# Recognition of a plant cupin domain by a nanobody

The target was an (S)-ureidoglycine aminohydrolase cupin domain-containing protein from a flowering plant.

Target sequence: MASSSSSNPEDMSTDPSNLTILVERDPPESRLAELGIKSWPKWGCPPGKFPLKFEAKQTSYLLKGKVKAYIKESSECVEFGARDLVTIPKGLSCTWDVSIAVDKHYKFDPS

Starting nanobody (VHH): DVQLVESGGGLVQPGGSLRLSCAASESIFSDYLMAWYRQGPGEQRELVAVITNTGSTNYADSVKGRFTISRDNAKNMVYLLMSNLRPEDTAVYYCNRGMGGPWGQGTQVTVSS

The two are predicted to dock like this:
Amino acid sequence: MASSSSSNPEDMSTDPSNLTILVERDPPESRLAELGIKSWPKWGCPPGKFPLKFEAKQTSYLLKGKVKAYIKESSECVEFGARDLVTIPKGLSCTWDVSIAVDKHYKFDPS
Amino acid sequence: DVQLVESGGGLVQPGGSLRLSCAASESIFSDYLMAWYRQGPGEQRELVAVITNTGSTNYADSVKGRFTISRDNAKNMVYLLMSNLRPEDTAVYYCNRGMGGPWGQGTQVTVSS
């Protein structure tokens, strides 16, 4: 249920596009170590274009890849690739256009 | 929208073979990247294999050369052919559209002597 519980006429315009993909480019090794990247499961795919829906928040660190992510019902396109730390919020729908095969560590956060 | 139903699991001896099937609803199945995952006892769910909408594939290192993912878009089916099975392949196997849920019930594969 949407959180416009403060029951507000203008708040009914709460914008679902406030869901976005956050990209931290080339984070330092200390940050990756603090996150525990090496213990996260691996994921990868060849190039292609396909829809995705994230039922839980996902944090990913790309070892290889190049992706353009087009967020559903938004004009926003987010690009990311090798050495990027990417955070995708729960509930986000997007289309990935992968031009370089992806090899990444990832972690779902069910909270 | 899309519903995915896994089947074909069972008990098999080491060195054996098994073919898993994933039936998808008829909607826009052919546009999707499809994947098999597995989760062993006390383990995190891990990627096994991926097949893109155009048929390109990727495999986890632990199954490369032994497992083959394929798809039949006309029938909305994805398959995982597992050969030379090992006890460490014992897991519940799940079909999914890439890397997000929702997750179905999966199909149990048990490799035991």

Residues are numbered sequentially along each chain, without an antibody numbering scheme. All structures and binding effects described here came from calculation, not experiment.

The site was built mostly of strands. It included the target's run of W43, G44, C45 and P46, the nearby K49, F50 and P51, and a hydrophobic group formed by L52, F54 and W96.

In the starting nanobody, framework residues Y37 and L47 lay against target W43, with Y37 also hydrogen-bonded to it. CDR1 met target W43, F50 and P51, while CDR2 followed target G44 to P46 and reached K49. In CDR3, the G98 backbone hydrogen-bonded to target W43, and M99 contacted the hydrophobic group. Each variant was made from the best design so far, the incumbent, and judged against it.

## Variant 1: L33Y and S56M

With L33Y in CDR1 and S56M in CDR2, the nanobody was predicted to bind much worse. L33 had rested against target W43 and F50, and S56 against target P46. The variant could not be placed reliably. Both replacements were larger, so crowding was plausible, but neither could be blamed individually.

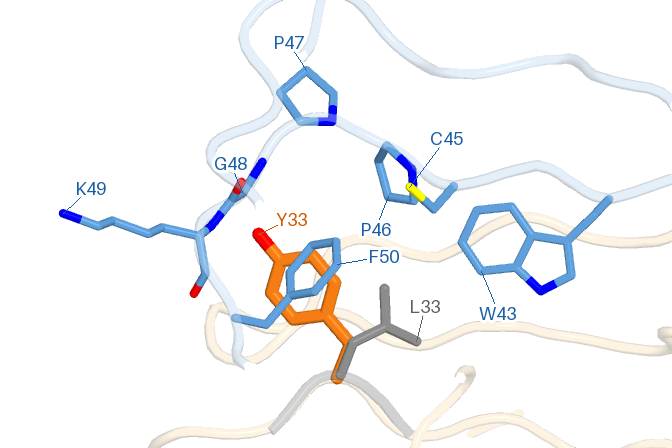
L33Y on the earlier pose near target W43 and F50, with the old side chain gray, the new one orange and target residues blue. In every panel, a dashed line is a polar contact in that particular model; the text counts only contacts that most of the models share.

## Variant 2: V50T

V50T alone, in CDR2, was expected to give a far weaker binder. The valine had made a nonpolar contact with target C45, and no dependable pose emerged with threonine. Threonine has nearly the same shape but trades a methyl group for a hydroxyl, which may have lacked a partner in this setting.

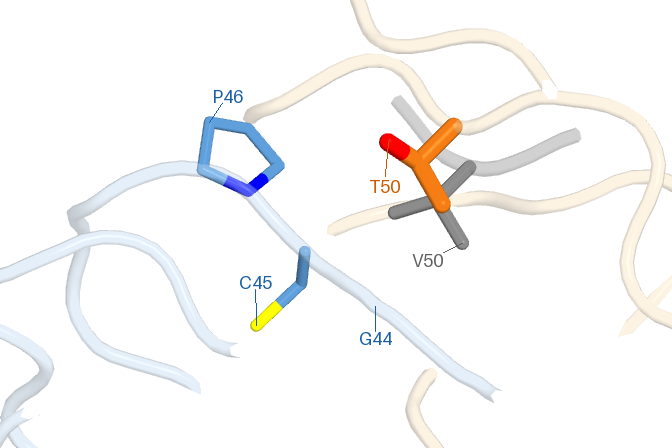
V50T beside target G44, C45 and P46.

## Variant 3: N58I and G100L

Predicted binding fell sharply when N58I in CDR2 accompanied G100L in CDR3. N58 had hydrogen-bonded to the backbone of target G44 and touched C45, while G100 only grazed target F108. The new binding mode was uncertain. Isoleucine cannot form a side-chain hydrogen bond and leucine restricts a backbone more than glycine, so either might have contributed.

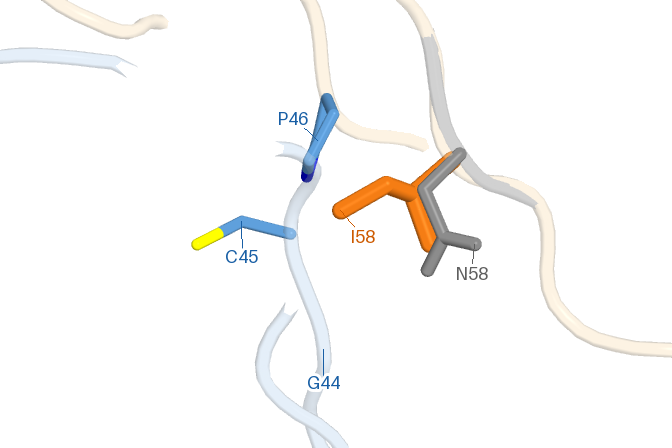
N58I on the earlier pose, near target G44, C45 and P46.

## Variant 4: M99L

The CDR3 change M99L yielded a variant predicted to bind far worse. Methionine had nestled among target W43, L52, F54 and W96, whereas the leucine variant found no convincing orientation. Since both residues are hydrophobic, the result suggested a matter of shape: methionine's long, flexible, unbranched chain may have fitted where a fork could not.

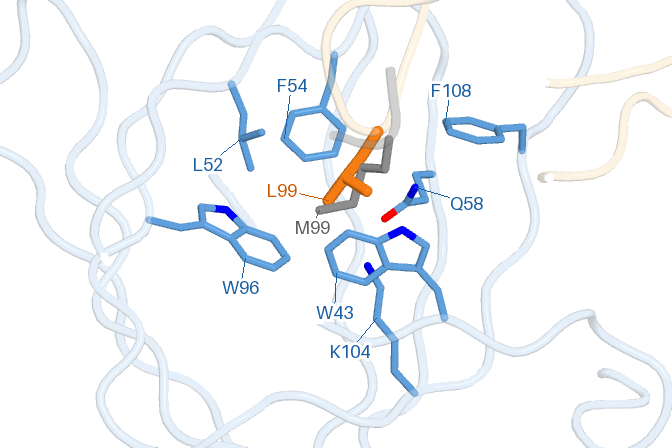
M99L among target W43, L52, F54 and W96.

## Variant 5: T57A and P102S

Combining T57A in CDR2 with P102S in CDR3 produced a much weaker predicted binder. T57 had only skimmed target P46, and P102 target E55, yet the complex could no longer be modelled with confidence. Such marginal contacts did not explain the loss.

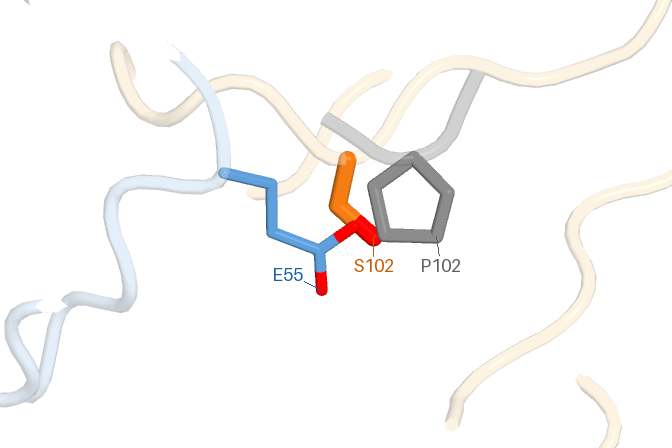
P102S near target E55.

## Variant 6: N58Y

The variant carrying N58Y was predicted to bind better. Asparagine's hydrogen bond to the backbone of target G44 disappeared, and the tyrosine lay against both G44 and C45. Nanobody V50 also drew back from target C45. Glycine leaves the backbone exposed, offering a surface well suited to a flat ring, and this contact probably outweighed the lost bond. N58Y was carried forward in the new incumbent.

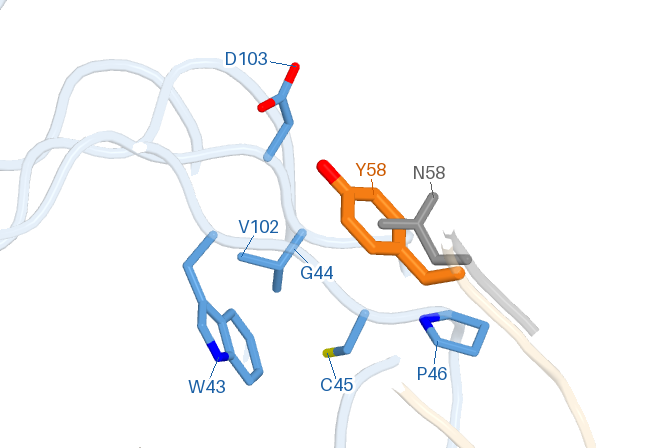
N58Y with target G44, C45 and P46.

## Variant 7: G100Y and G101N

Together, G100Y and G101N in CDR3 were expected to make a weaker binder. In the incumbent, G100 shared a backbone-to-backbone hydrogen bond with target E55; tyrosine leaned on E55 instead. G101 had brushed target K53 and E55, and asparagine brushed only E55. Nanobody L47 gained contact with target G44. The lost bond or reduced loop freedom may have mattered, but the changes could not be separated.

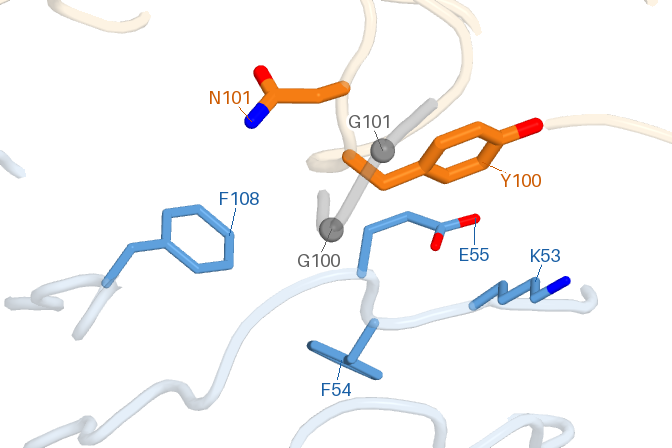
G100Y and G101N near target K53, F54 and E55.

## Variant 8: V50F

V50F made predicted binding much worse. In the incumbent, V50 sat just within reach of target G44, C45 and P46, and with phenylalanine no trustworthy complex was obtained. The valine's light contact evidently did not mean there was room for a ring.

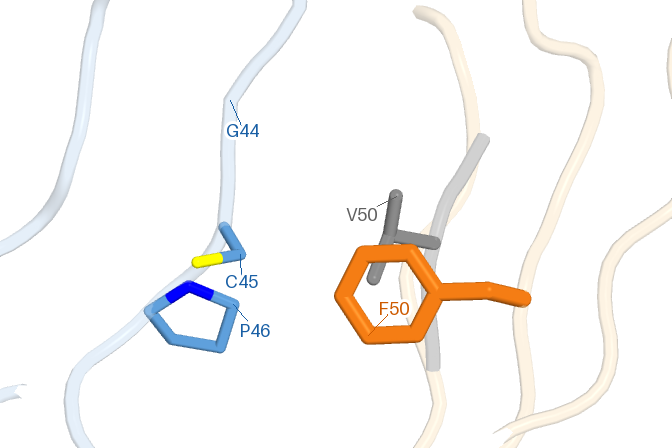
V50F beside target G44, C45 and P46.

## Variant 9: G101D

With G101D, the nanobody was expected to be a far weaker binder. Aspartate kept glycine's faint contact with target E55 but not that with K53. Nanobody M99 lost target W96 and gained F108, while L47 gained target G44. Repulsion between the aspartate and E55, along with the altered seating of M99, could have accounted for the decline.

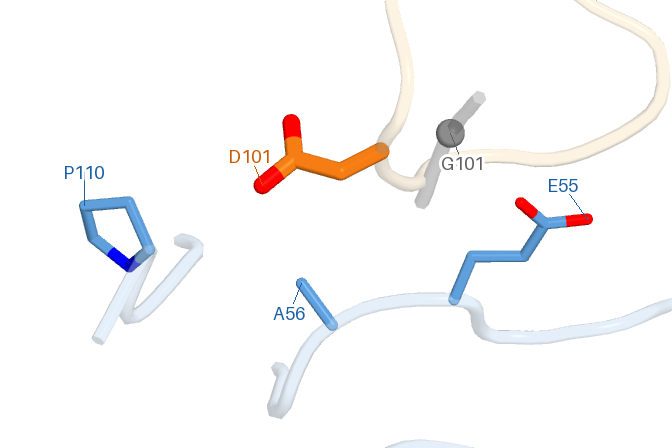
G101D near target E55, A56 and P110, with the old binder laid onto the new pose.

## Variant 10: V50L and G100R

The pair V50L and G100R was predicted to bind much worse, and its position on the target was unresolved. V50 had lightly touched target G44 to P46, and G100 had bonded to the backbone of target E55. Arginine might in principle pair with that glutamate, but no benefit was apparent alongside the larger residue at position 50.

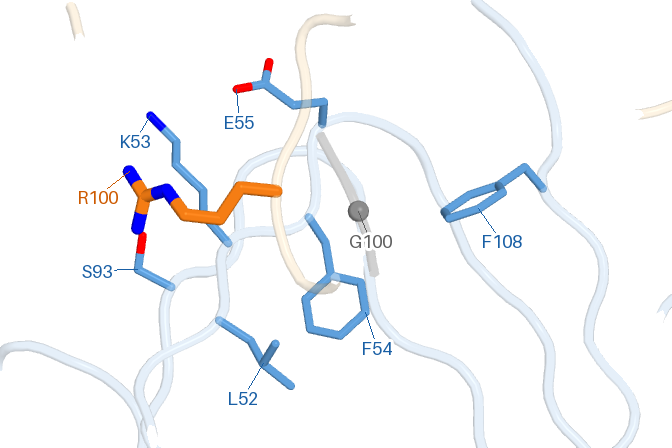
G100R on the earlier pose, near target K53, F54 and E55.

## Variant 11: T52F and M99K

A much weaker binder was expected from T52F in CDR2 combined with M99K. T52 had rested on target P46, and the incumbent's M99 on target W43, L52, F54, Q58 and W96. No secure pose remained. Lysine would bring a charge into largely nonpolar surroundings, although the bulk of phenylalanine may also have interfered.

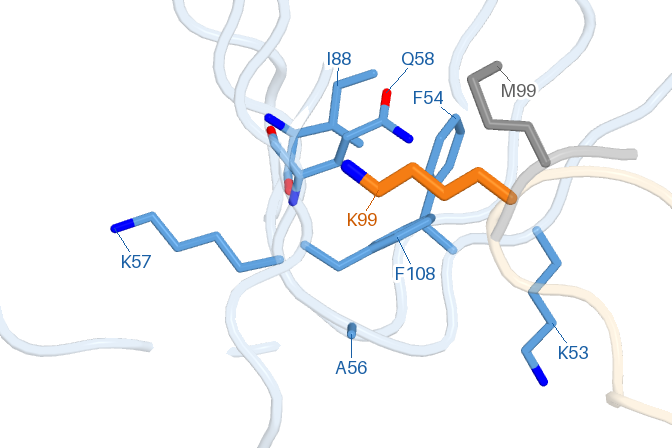
M99K on the earlier pose, near target F54, Q58 and F108.

## Variant 12: L33F and V50S

L33F with V50S gave a large drop in predicted binding. The variant's placement was unreliable, leaving unknown the fate of L33's contacts with target W43 and F50 and of V50's slight ones with target G44 to P46. A ring may have been too bulky at position 33, or serine too small at 50.

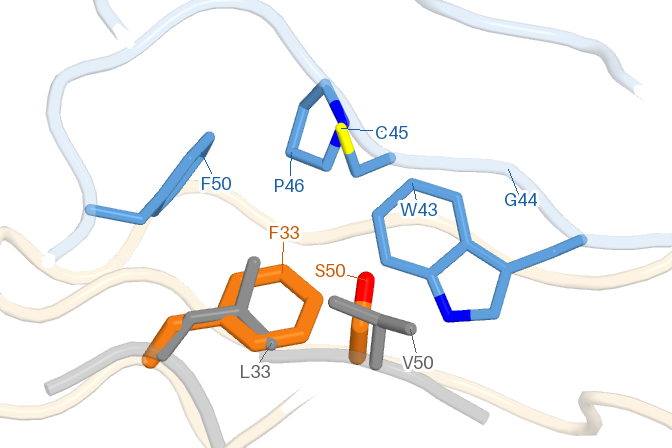
L33F and V50S near target W43, G44, C45 and F50.

## Variant 13: L33A and Y58N

The nanobody bearing L33A and the reversion Y58N was predicted to bind far worse, with no well-defined pose. Alanine shortened the side chain that had met target W43 and F50, and asparagine removed the ring from target G44 and C45. The reversion undid a known predicted gain, so the cost of L33A itself remained unclear.

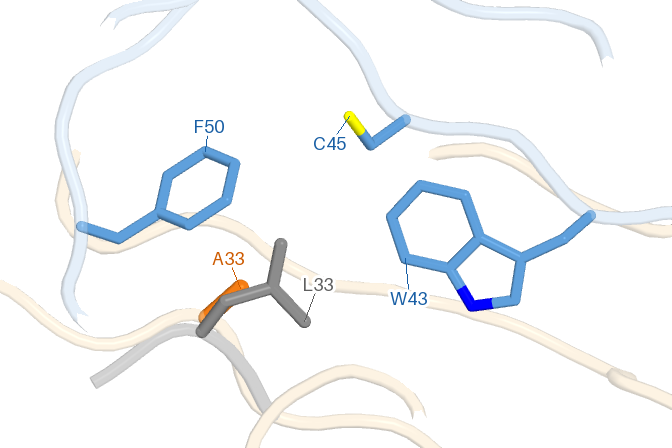
L33A on the earlier pose, near target W43, C45 and F50.

## Variant 14: G101S

G101S was expected to be a weaker binder than the incumbent. Serine still grazed target E55 but no longer K53, a difference too small to explain the result. Because even a small neutral side chain was unfavorable, the loop may have relied on a backbone conformation that glycine adopts most easily.

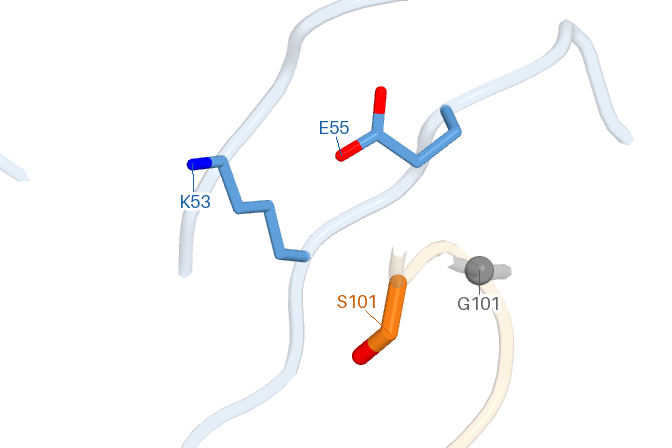
G101S near target K53 and E55.

## Variant 15: G98Y and M99W

Introducing G98Y and M99W in CDR3 made the variant a much weaker predicted binder. G98 had lain at the edge of contact with target W43 and L52, and M99 had occupied the adjoining hydrophobic group. The model settled on no credible arrangement, perhaps because the space could not hold the added rings.

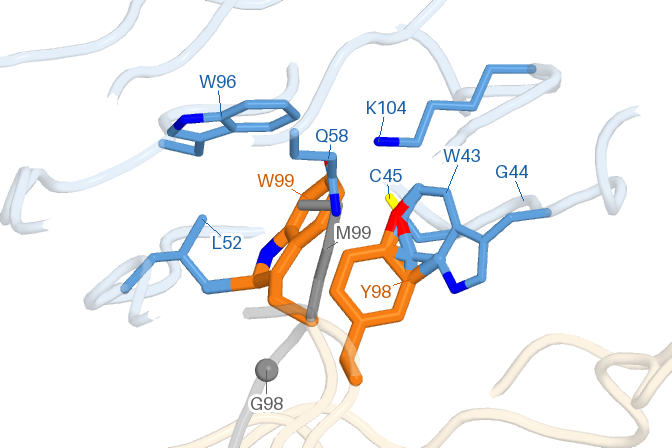
M99W and G98Y near target W43, L52, Q58 and W96.

## Variant 16: G98I and M99I

The double change G98I and M99I was predicted to bind far worse. Neither glycine's close approach to target W43 and L52 nor methionine's fit among the hydrophobic residues had a reliable counterpart in the variant. Isoleucine branches next to the backbone and could have been awkward at either position.

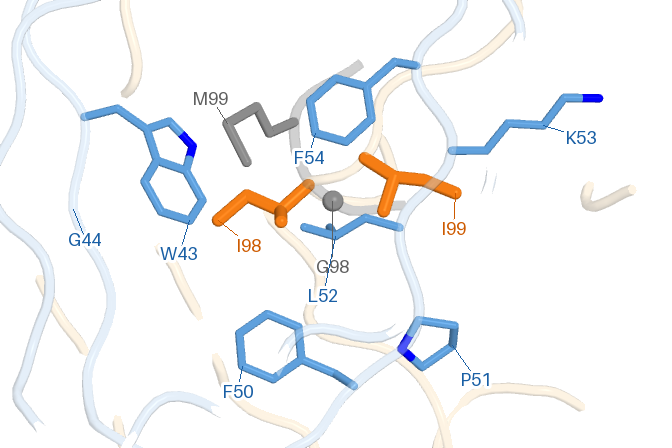
M99I and G98I on the earlier pose, near target W43, L52 and F54.

## Variant 17: Y58I

On its own, Y58I was expected to weaken binding greatly. Tyrosine had covered target G44 and C45, but the isoleucine variant could not be confidently positioned. Hydrophobicity alone therefore seemed insufficient: isoleucine offered neither tyrosine's flat face nor the hydrogen bond once made by asparagine.

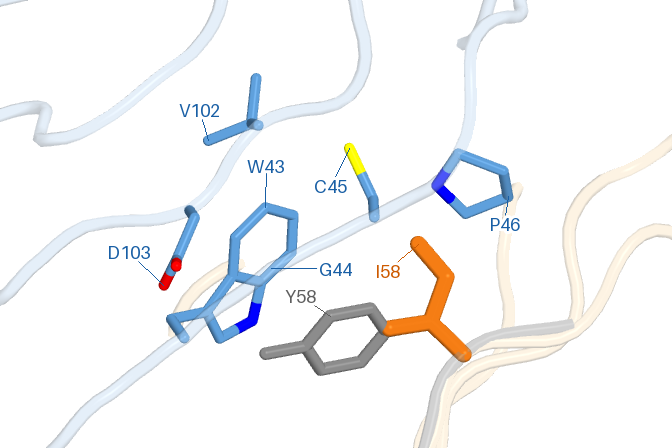
Y58I on the earlier pose, near target G44, C45 and P46.

## Variant 18: Y32L and L33P

Y32L and L33P, both in CDR1, gave a variant predicted to bind much worse. Y32 had lain against target P51, which leucine scarcely reached. Proline kept L33's contact with target F50 but exchanged W43 for P51. Nanobody L47 gained target G44 and T52 gained target F50, while N53 lost its hydrogen bond to the backbone of target K49. Withdrawal from W43 was a plausible cause, though neither change was isolated.

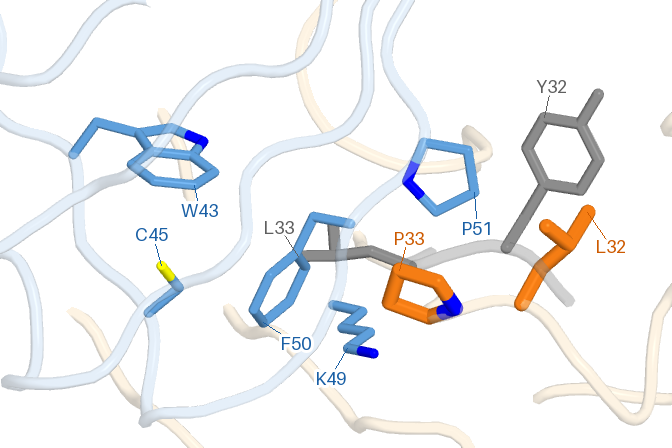
L33P and Y32L near target W43, K49, F50 and P51.

## Variant 19: Y32E and V50T

With Y32E and V50T, the nanobody was expected to be a stronger binder. T50 hydrogen-bonded to the backbone of target G44, which valine had merely brushed. E32 had little contact with target P51, but nanobody D31 now lay against that proline. L33 gained target C45 and L47 gained target G44, while the bond from N53 to target K49 was lost.

V50T alone had been strongly unfavorable in the starting design, where nanobody N58 already bonded to target G44. Replacing N58 may have freed that backbone for threonine, but Y32E was also new, so the credit could not be divided. Both changes were kept.

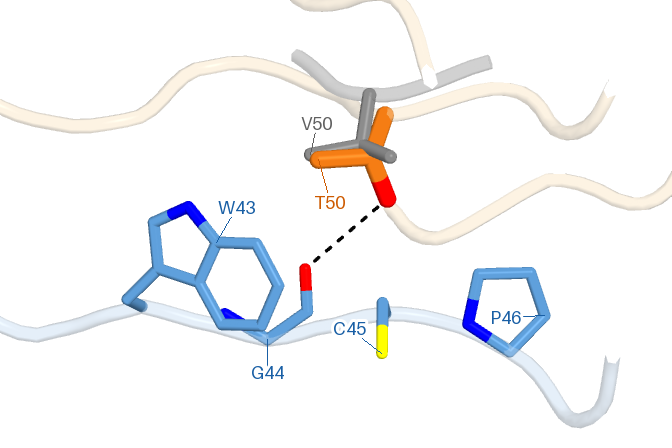
V50T with target W43, G44, C45 and P46.

## What the target favored

The best design carried Y32E, V50T and N58Y. It had a confidently modelled interface and was predicted to bind far better than the starting nanobody.

Final sequence: DVQLVESGGGLVQPGGSLRLSCAASESIFSDELMAWYRQGPGEQRELVATITNTGSTYYADSVKGRFTISRDNAKNMVYLLMSNLRPEDTAVYYCNRGMGGPWGQGTQVTVSS

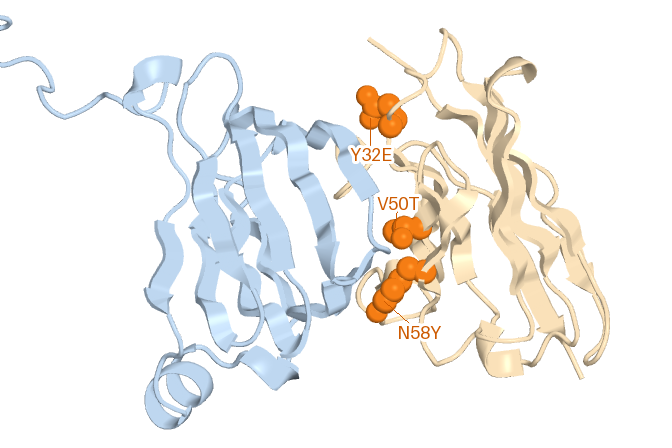
The final complex, with the target pale blue, the nanobody pale orange and side chains differing from the start as orange spheres.

The predictions favored a hydrophobic enclosure around target W43, supplied by nanobody L33, Y37, L47 and M99, with Y37 adding a hydrogen bond. Position 99 appeared to need methionine's unbranched reach toward target L52, F54 and W96, since even leucine was strongly disfavored. Leucine remained the best-supported residue at 33, although every alternative came with a second change.

Along target G44 to P46, the predictions favored a flat aromatic side chain at nanobody position 58, with the small T52 and S56 retained beside the proline. Position 50 suited a compact, branched residue: valine, or a hydrogen-bonding threonine when Y58 and E32 were present. The tyrosine at 32 and the bond from N53 could be given up in that combination.

Features to avoid, by the same predictions, were a ring at position 50, isoleucine at 58, branching at 99 and side chains at 101, especially an acidic one near target E55. Keeping glycine at 98 and 100 was also favored, on the less direct evidence of paired changes.